# Nanobody edits against a bulb-type lectin domain

The target was a bulb-type lectin domain-containing protein from Gobiidae.

Target sequence: MRALQSHSRPTLTLTCALCRTMSRTSISTNQELRCGEFIESLNGEYYAIMQHDSNMVVYKRDHGPVWATGTNQCSGTRLVVQSDGDLVLFDSEKSVVWHSCSHVEPLSSTMRLTMCNNGELCLDNDGDTIWSSRANVEEKKK

Starting nanobody, numbered sequentially along its chain: QVQLQESGGGLVQAGGSLRLSCAASGSVSSILEGGWYRQAPGKQREFVAISPGVLELYAGSVKGRFTISRDNAKNTVYLQMNSLEPEDTAVYYCNVYVNNKQYWGQGTQVTVSA

Predicted complex (target, then binder):
């Protein structure tokens, strides 16, 4: 009766301290990035940062900014992944400062915003890309 | 009102080092973001470095040679510039976010002679 191992497989228990030193690569439905927060690509080359100047910016490490919402003269405070498939930058008054215009499909609890290794900030619905930071947004609508 | 004072520029020979400072004065809160940009004669202002929160990100042309840092006790942002090259010659501008507003320095000249 006492042959119970005190340790399960060492999957993520030891990595709780490592999680505090590692950045997230994505956020999911109803999560948000607040000023100063970011997501990082798995290869460590790209960062999507919600800046205190209200601008949401993708940087390539050792290069500089490669994409932005262009909202640096606005009052945005948080970028939200909504269940309706829209990616929305809100101010403190809950007014929309910017949005991805990707909210044409049914509600979903499986949205995910990922800083991808290829430098795109991608919004997926259950694994299907519904928006990305590339200039050809209209070609990605359904 | 917040004012920025830049200092630490000047003339230096190639291979030398300079440390730029950008001090915020007035009724200042903690600096939450700091950055450095530069403009060479006849060119557009270009990104050099930014420190949003705990990150430090650099332009490719300065990677490994320049280091941005911040001292919130002194409300100052720094740019340590090592292994300077003539191509680094420019007016350097600091940019800080403090008191819920962005501020720009007036610029400081850095000249790197061959």
């Amino acid at each position: 009766m006492r042959a119970l191992q005190s340790h399960s497989r060492p999957t993520l228990t030891l990595t709780c301290a490592l999680c505090r030193t590692m950045s997230r690569t994505s956020i999911s439905t109803n999560q948000e990035l607040r000023c100063g927060e970011f997501i990082e690509s798995l290869n460590g080359e790209y960062y999507a940062i919600m800046q205190h100047d209200s601008n949401m910016v993708v940087y390539k490490r050792d290069h500089g900014p490669v994409w932005a919402t262009g909202t640096n003269q606005c009052s945005g405070t948080r970028l939200v992944v909504q269940s309706d498939g829209d990616l929305v930058l809100f101010d403190s008054e809950k007014s929309v400062v910017w949005h991805s215009c990707s909210h044409v499909e049914p509600l979903s609890s499986t949205m995910r915003l990922t800083m991808c290794n290829n430098g795109e900030l991608c919004l997926d619905n259950d694994g299907d890309t519904i928006w990305s930071s590339r200039a050809n947004v209209e070609e990605k609508k359904k | 009102q917040v004012q920025l004072q830049e200092s630490g520029g000047g003339l230096v020979q190639a291979g030398g080092s300079l440390r730029l400072s950008c001090a915020a004065s007035g009724s200042v809160s903690s600096i939450l973001e700091g950055g450095w940009y530069r403009q060479a004669p006849g060119k557009q202002r270009e990104f050099v470095a930014i420190s949003p929160g705990v990150l430090e990100l650099y332009a490719g042309s300065v990677k490994g040679r320049f280091t941005i840092s911040r001292d919130n006790a002194k409300n100052t942002v720094y740019l340590q510039m090592n292994s300077l090259e003539p191509e680094d010659t420019a007016v350097y501008y600091c940019n800080v976010y403090v008191n819920n507003k962005q501020y720009w320095g007036q610029g400081t000249q850095v000249t790197v002679s061959a």

All structures and binding outcomes here were computed, and none was measured.

## CDR2 and the target's strands

Step 1 changed binder glycine 53 to serine and valine 54 to arginine, and the variant was predicted to be affinity-enhancing. Neither of the old CDR2 residues had kept up a contact with the target. Ser53 now rested against target Gly36 and hydrogen-bonded to its backbone, while Arg54 found no lasting partner. The new bond was a plausible source of the gain, though the edits were not separated. Both entered the baseline, the best design so far.

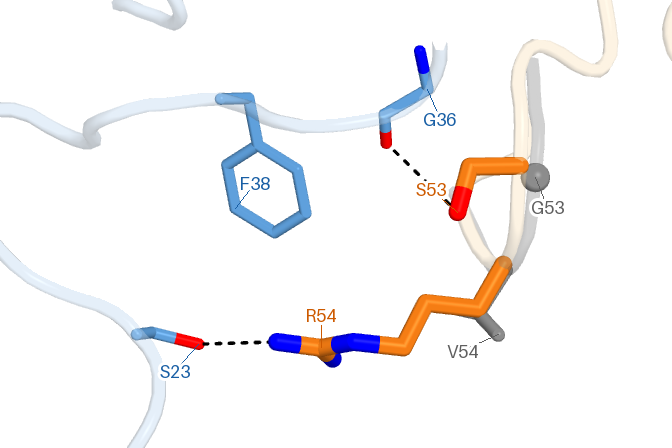
Glycine 53 to serine and valine 54 to arginine near target Ser23, Gly36 and Phe38, with old side chains gray, new ones orange and target residues blue. Here and below, any dashes link polar atoms that lie close in one sampled model; the text goes by what most predictions agree on, which may be fewer bonds.

After step 2, leucine 55 to valine and leucine 57 to phenylalanine, the binder was predicted to hold the target far more loosely than the baseline did. Binder Leu55 had lain against target Phe38, Tyr47 and Ile49, and Leu57 against target Tyr47 and Tyr59. The variant could not be placed reliably. Shortening one side chain while enlarging the other may have spoiled the fit to this hydrophobic surface. Neither edit was kept.

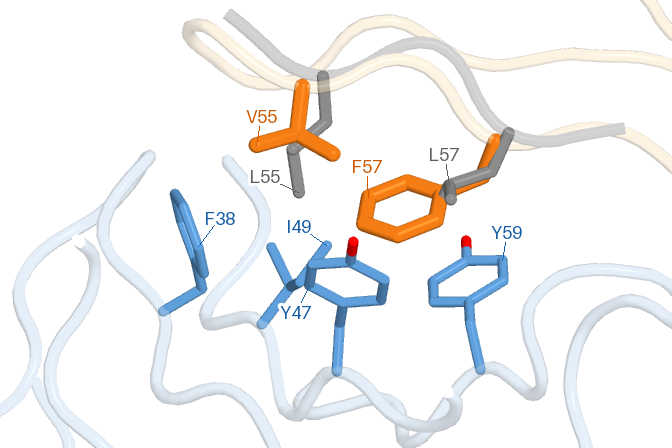
Leucine 55 to valine and leucine 57 to phenylalanine, with target Phe38, Tyr47, Ile49 and Tyr59.

## Around target His52 and Asp53

With step 3, glutamate 33 to isoleucine and alanine 59 to glycine, recognition of the target was expected to deteriorate sharply. In CDR1, Glu33 had touched target Gln51 and His52 and hydrogen-bonded to the His52 backbone. In CDR2, Ala59 had only grazed target Asp62 and His63. No dependable complex emerged. Isoleucine cannot make a side-chain hydrogen bond, and glycine may have loosened the backbone. The baseline stood.

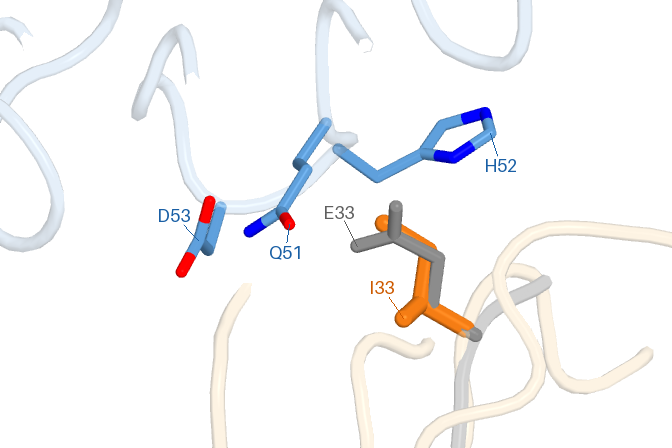
Glutamate 33 to isoleucine, laid onto the earlier design's pose beside target Gln51, His52 and Asp53.

Step 4 examined glutamate 33 to leucine with glutamine 102 to arginine, and the computed result was a large loss in binding. Position 33 again lacked a polar group for the target His52 backbone, and a longer, charged residue replaced the CDR3 glutamine that had met target Asp53. Arginine might have paired with that aspartate, but the binding geometry was too uncertain to tell. Both edits were dropped.

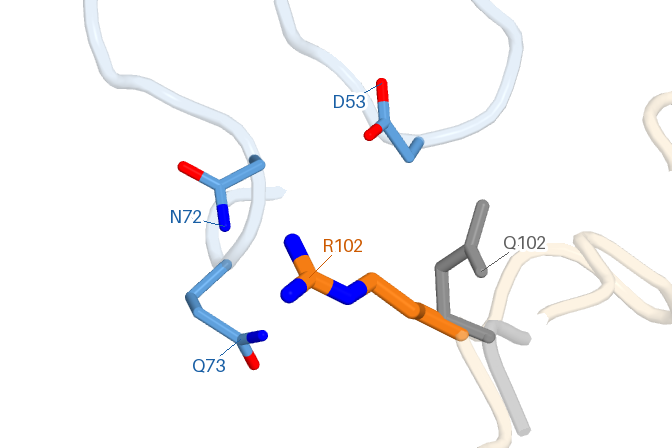
Glutamine 102 to arginine, overlaid on the earlier design's pose with target Asp53, Asn72 and Gln73.

In step 5, leucine 32 to aspartate and alanine 59 to valine, the modelled interaction suffered. Binder Asp32 still met target His52, and Val59 brushed target Asp62 and His63 as alanine had. Elsewhere, binder Gln102 lost its contact with target Asp53. A short, charged side chain may have covered the histidine ring less well than leucine, although the valine could also have contributed. The baseline was retained.

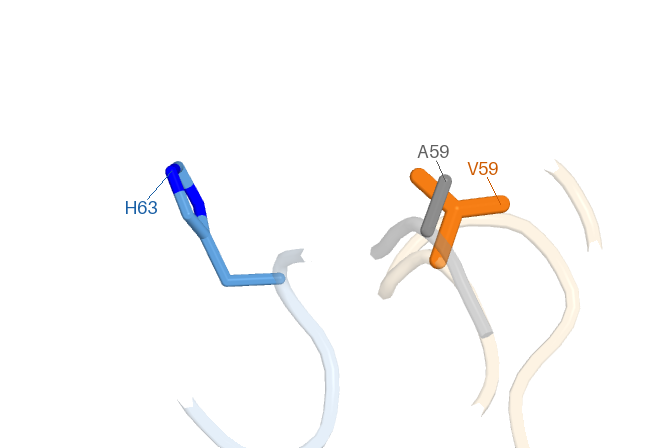
Alanine 59 to valine beside target His63.

## The aromatic surface and the neighbouring loops

Step 6, leucine 57 to phenylalanine and tyrosine 58 to phenylalanine, gave a predicted hit comparable to the baseline. Binder Phe57 kept target Tyr47 and Tyr59 and also reached Ile49. Phe58 preserved the main-chain hydrogen bond with target His63, which needs no side-chain hydroxyl.

Elsewhere, binder Pro52 reached target Gln51, and binder Tyr97 gained a bond to the target His52 backbone and a contact with Asp53. Framework Phe47, however, lost touch with target Tyr59. The rearrangement brought no net benefit and was not carried forward.

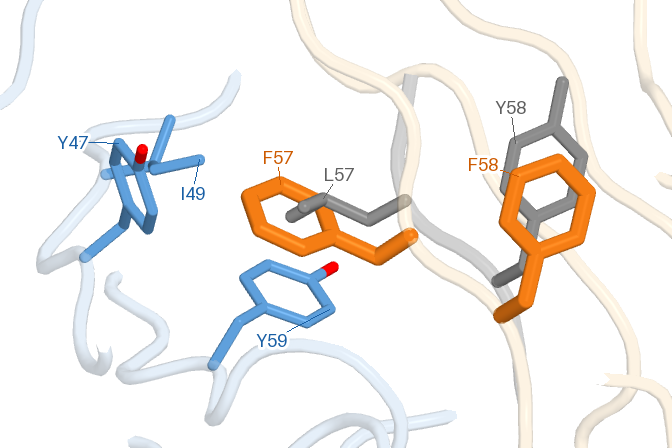
Leucine 57 to phenylalanine and tyrosine 58 to phenylalanine, with target Tyr47, Ile49 and Tyr59.

Step 7 changed serine 30 to arginine and glutamate 33 to glutamine, a variant predicted to enhance affinity. Position 30 had no stable contact before or after. Binder Gln33 stayed against target His52 and kept the bond to its backbone, but no longer touched Gln51. In the starting design, Glu33 had sat near the like charge of target Asp53, so the neutral amide may have eased repulsion. An indirect effect of Arg30 remained possible. Both edits joined the baseline.

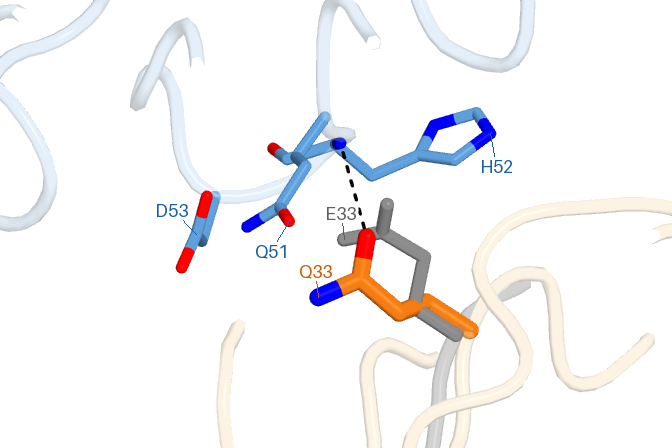
Glutamate 33 to glutamine beside target Gln51, His52 and Asp53.

After step 8, leucine 55 to proline and tyrosine 97 to lysine, the binder's predicted grip was much looser than the baseline's. Binder Leu55 had covered target Phe38, Tyr47 and Ile49, and Tyr97 in CDR3 had leaned on target His52. The new contacts could not be established. Proline may have bent CDR2 and reduced its reach, while lysine replaced an aromatic ring with a flexible, charged chain. Neither was kept.

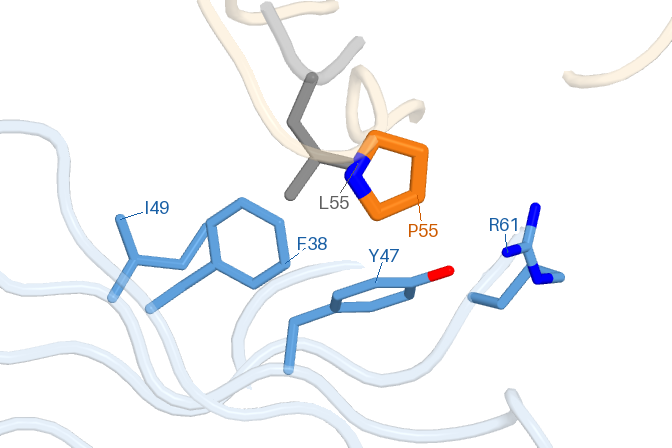
Leucine 55 to proline, superimposed on the earlier design's pose with target Phe38, Tyr47, Ile49 and Arg61.

With step 9, leucine 32 to valine and arginine 54 to tyrosine, recognition was predicted to deteriorate greatly. Binder Leu32 had touched target His52, whereas Arg54 had no persistent partner. The variant settled into no trustworthy arrangement on the target. The shorter valine may have suited the histidine less well, but the tyrosine's share of the loss was unknown. The baseline stayed.

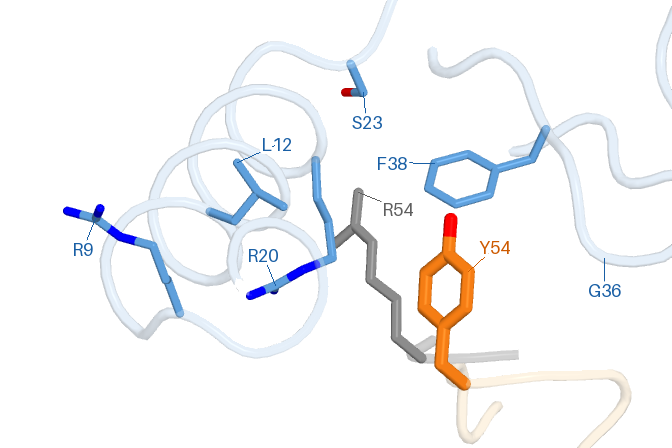
Arginine 54 to tyrosine among target residues including Ser23, Gly36 and Phe38.

## CDR2 against target Tyr47, Ile49 and Tyr59

Step 10 tested arginine 54 to histidine with leucine 57 to phenylalanine, and predicted binding showed a loss relative to the baseline. His54, like arginine, formed no lasting contact, and Phe57 met target Tyr47 and Tyr59 as leucine had. Binder Gln33 newly touched and hydrogen-bonded to target Asp53, but binder Ser53 lost its bond to target Gly36, and Leu55 left target Ile49. Since Phe57 had been tolerated in step 6, the histidine or the combination may have shifted CDR2. The edits were discarded.

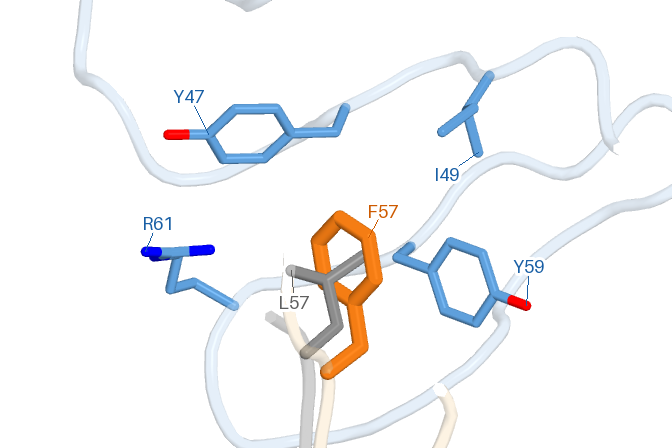
Leucine 57 to phenylalanine, with target Tyr47, Ile49, Tyr59 and Arg61.

In step 11, isoleucine 50 to glutamate and leucine 57 to tyrosine, the computed interaction suffered badly. Both original side chains had lain against target Tyr59, and Leu57 also against target Tyr47. No reliable placement was found for the variant. Burying a carboxylate on this aromatic surface would probably have been costly, and the bulkier tyrosine may have added strain. The baseline was unchanged.

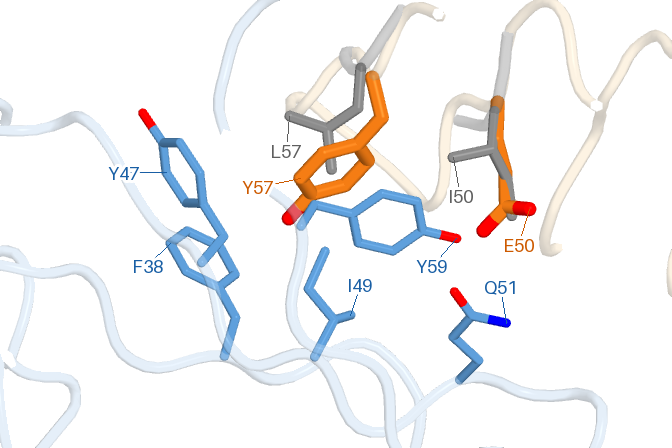
Isoleucine 50 to glutamate and leucine 57 to tyrosine, laid onto the earlier design's pose near target Tyr47, Ile49, Gln51 and Tyr59.

Step 12, proline 52 to valine and glutamate 56 to glutamine, gave a far stronger predicted hit than the baseline. Binder Val52 sat against target Ile49 just as proline had, and position 56 stayed without a regular partner, so the contacts did not explain the gain. Releasing proline's backbone constraint or removing a negative charge might have helped CDR2 settle. Both edits were carried forward.

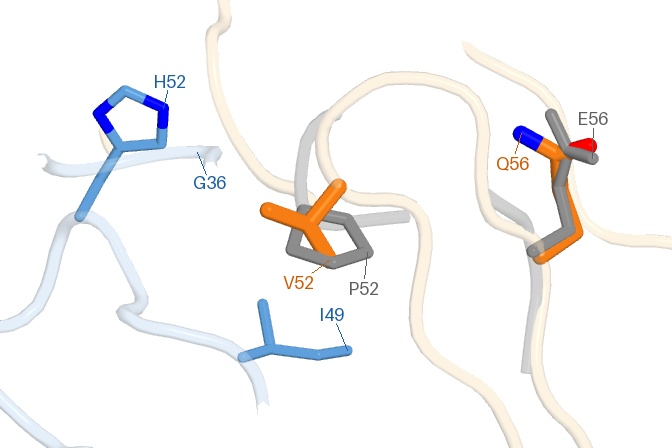
Proline 52 to valine and glutamate 56 to glutamine, with target Gly36, Ile49 and His52.

## Around target Gly36, His52 and His63

Step 13 changed glutamine 33 to proline and tyrosine 58 to glycine, and the prediction classed the variant as strongly affinity-lowering. Binder Gln33 had bonded to the target His52 backbone, and the main chain of Tyr58 to that of target His63. The new complex was too uncertain to read. Proline lacks glutamine's side-chain amide, and glycine may have left the main chain too mobile to pair well. Both were dropped.

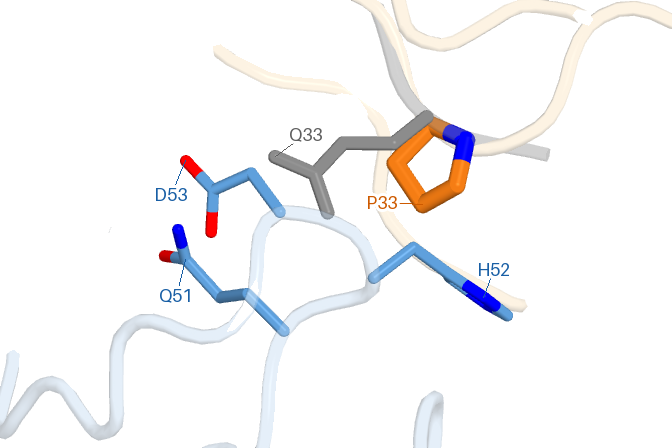
Glutamine 33 to proline, overlaid on the earlier design's pose beside target Gln51, His52 and Asp53.

After step 14, isoleucine 50 to leucine and leucine 55 to isoleucine, the binder was expected to hold on more loosely than the baseline. Leu50 retained the contact with target Tyr59, and Ile55 those with target Phe38, Tyr47 and Ile49. Binder Ser53, however, lost both its contact and its hydrogen bond with target Gly36. A change in branching alone apparently sufficed to disturb the loop. The baseline held.

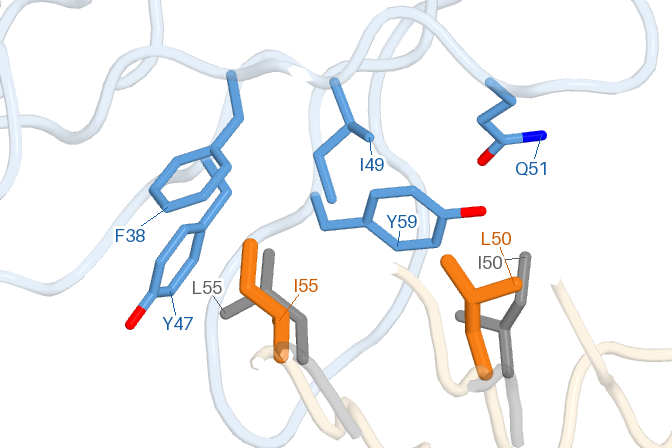
Isoleucine 50 to leucine and leucine 55 to isoleucine, with target Phe38, Tyr47, Ile49 and Tyr59.

With step 15, leucine 32 to glycine and tyrosine 97 to leucine, modelled recognition deteriorated severely. Both old side chains had rested on target His52. Gly32 only skimmed it, while Leu97 touched it and target Asp53. Binder Lys63 gained a salt bridge with target Asp62, but binder Gly60 lost its main-chain bond with target His63. The salt bridge seemingly could not offset that loss and the thinner cover around His52. Neither edit was retained.

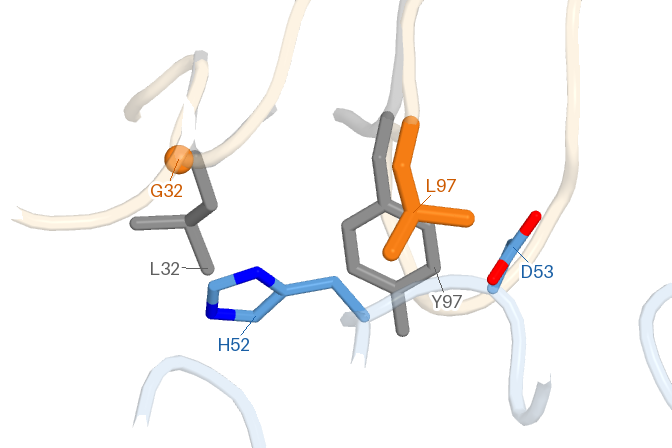
Leucine 32 to glycine and tyrosine 97 to leucine beside target His52 and Asp53.

Step 16 examined leucine 32 to serine with glutamine 102 to tyrosine, and the result was a predicted loss in binding. Binder Ser32 still met target His52, and Tyr102 still met target Asp53. Over in CDR2, Ser53 came away from target Gly36 and lost its hydrogen bond. The changed side-chain sizes may have tilted the binder. The baseline remained.

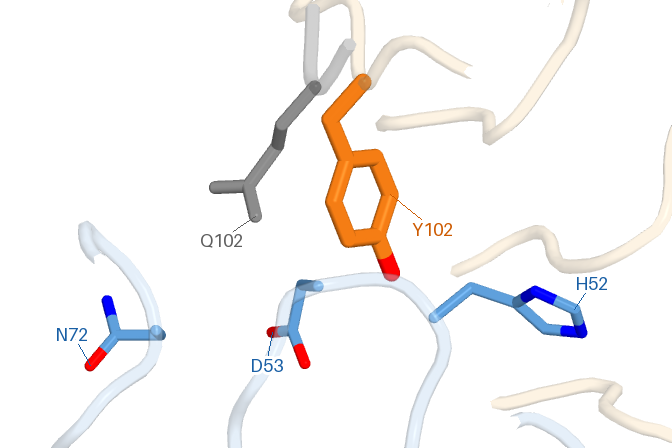
Glutamine 102 to tyrosine, with target His52, Asp53 and Asn72.

In step 17, isoleucine 50 to valine and serine 53 to leucine, the predicted interaction suffered heavily. Val50 kept the contact with target Tyr59, and Leu53 touched target Gly36 without serine's hydrogen bond. Binder Gly60 also lost its main-chain bond with target His63. Binder Gln33 reached target Gln51, and binder Lys63 formed a salt bridge with target Asp62 while nearing the like charge of target Arg61. The lost bonds and that repulsion may have outweighed the gains. The edits were not kept.

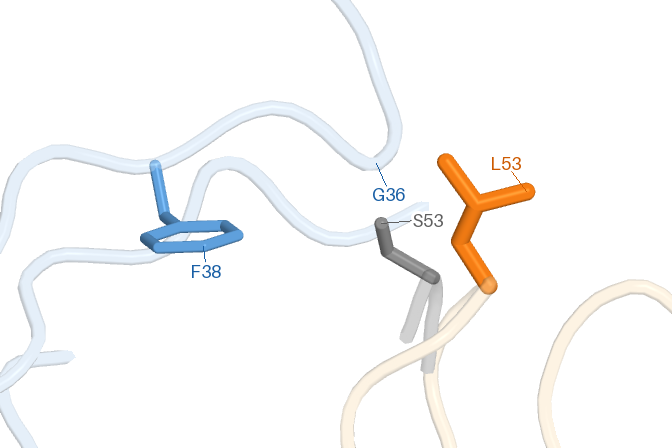
Serine 53 to leucine beside target Gly36 and Phe38.

## The whole interface

The best design was the baseline set in step 12, predicted to bind far better than the start, with a confidently modelled interface. It carried Arg30, Gln33, Val52, Ser53, Arg54 and Gln56. In this complex binder Arg54, earlier without a steady partner, hydrogen-bonded to target Ser23 and lay against target Phe38.

Final sequence: QVQLQESGGGLVQAGGSLRLSCAASGSVSRILQGGWYRQAPGKQREFVAISVSRLQLYAGSVKGRFTISRDNAKNTVYLQMNSLEPEDTAVYYCNVYVNNKQYWGQGTQVTVSA

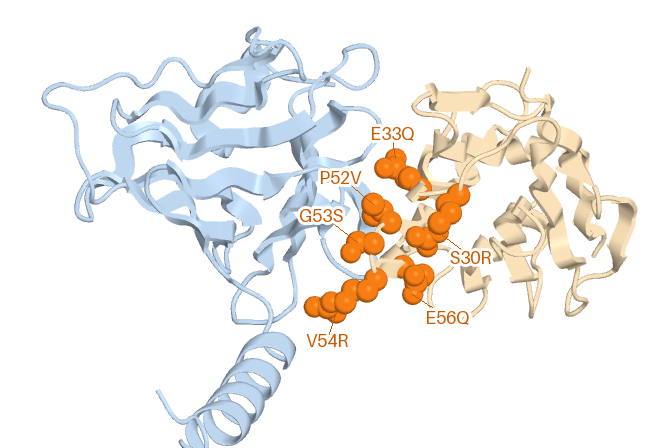
The final complex, with the target pale blue, the binder pale orange and side chains that differ from the start as orange spheres.

The predictions favored hydrophobic cover for target Phe38, Tyr47, Ile49 and Tyr59, supplied by binder Phe47, Ile50, Val52, Leu55 and Leu57. Around it they favored hydrogen bonds to the target's backbone: a small hydroxyl residue at binder position 53 for Gly36, a neutral amide at 33 for His52, and the main chain at 58 and 60 for His63. Target His52 was best accompanied by binder Leu32 and aromatic Tyr97, and target Asp53 by binder Gln102.

Because edits came in pairs, these single-position preferences remained inferences. The predictions disfavored variants with smaller residues at binder position 32, nonpolar ones at 33, bulkier ones at 102, a charge at 50, or altered shapes at 50 and 55. They favored keeping the hydrophobic fit and the backbone hydrogen bonds intact over trading them for an extra contact or salt bridge.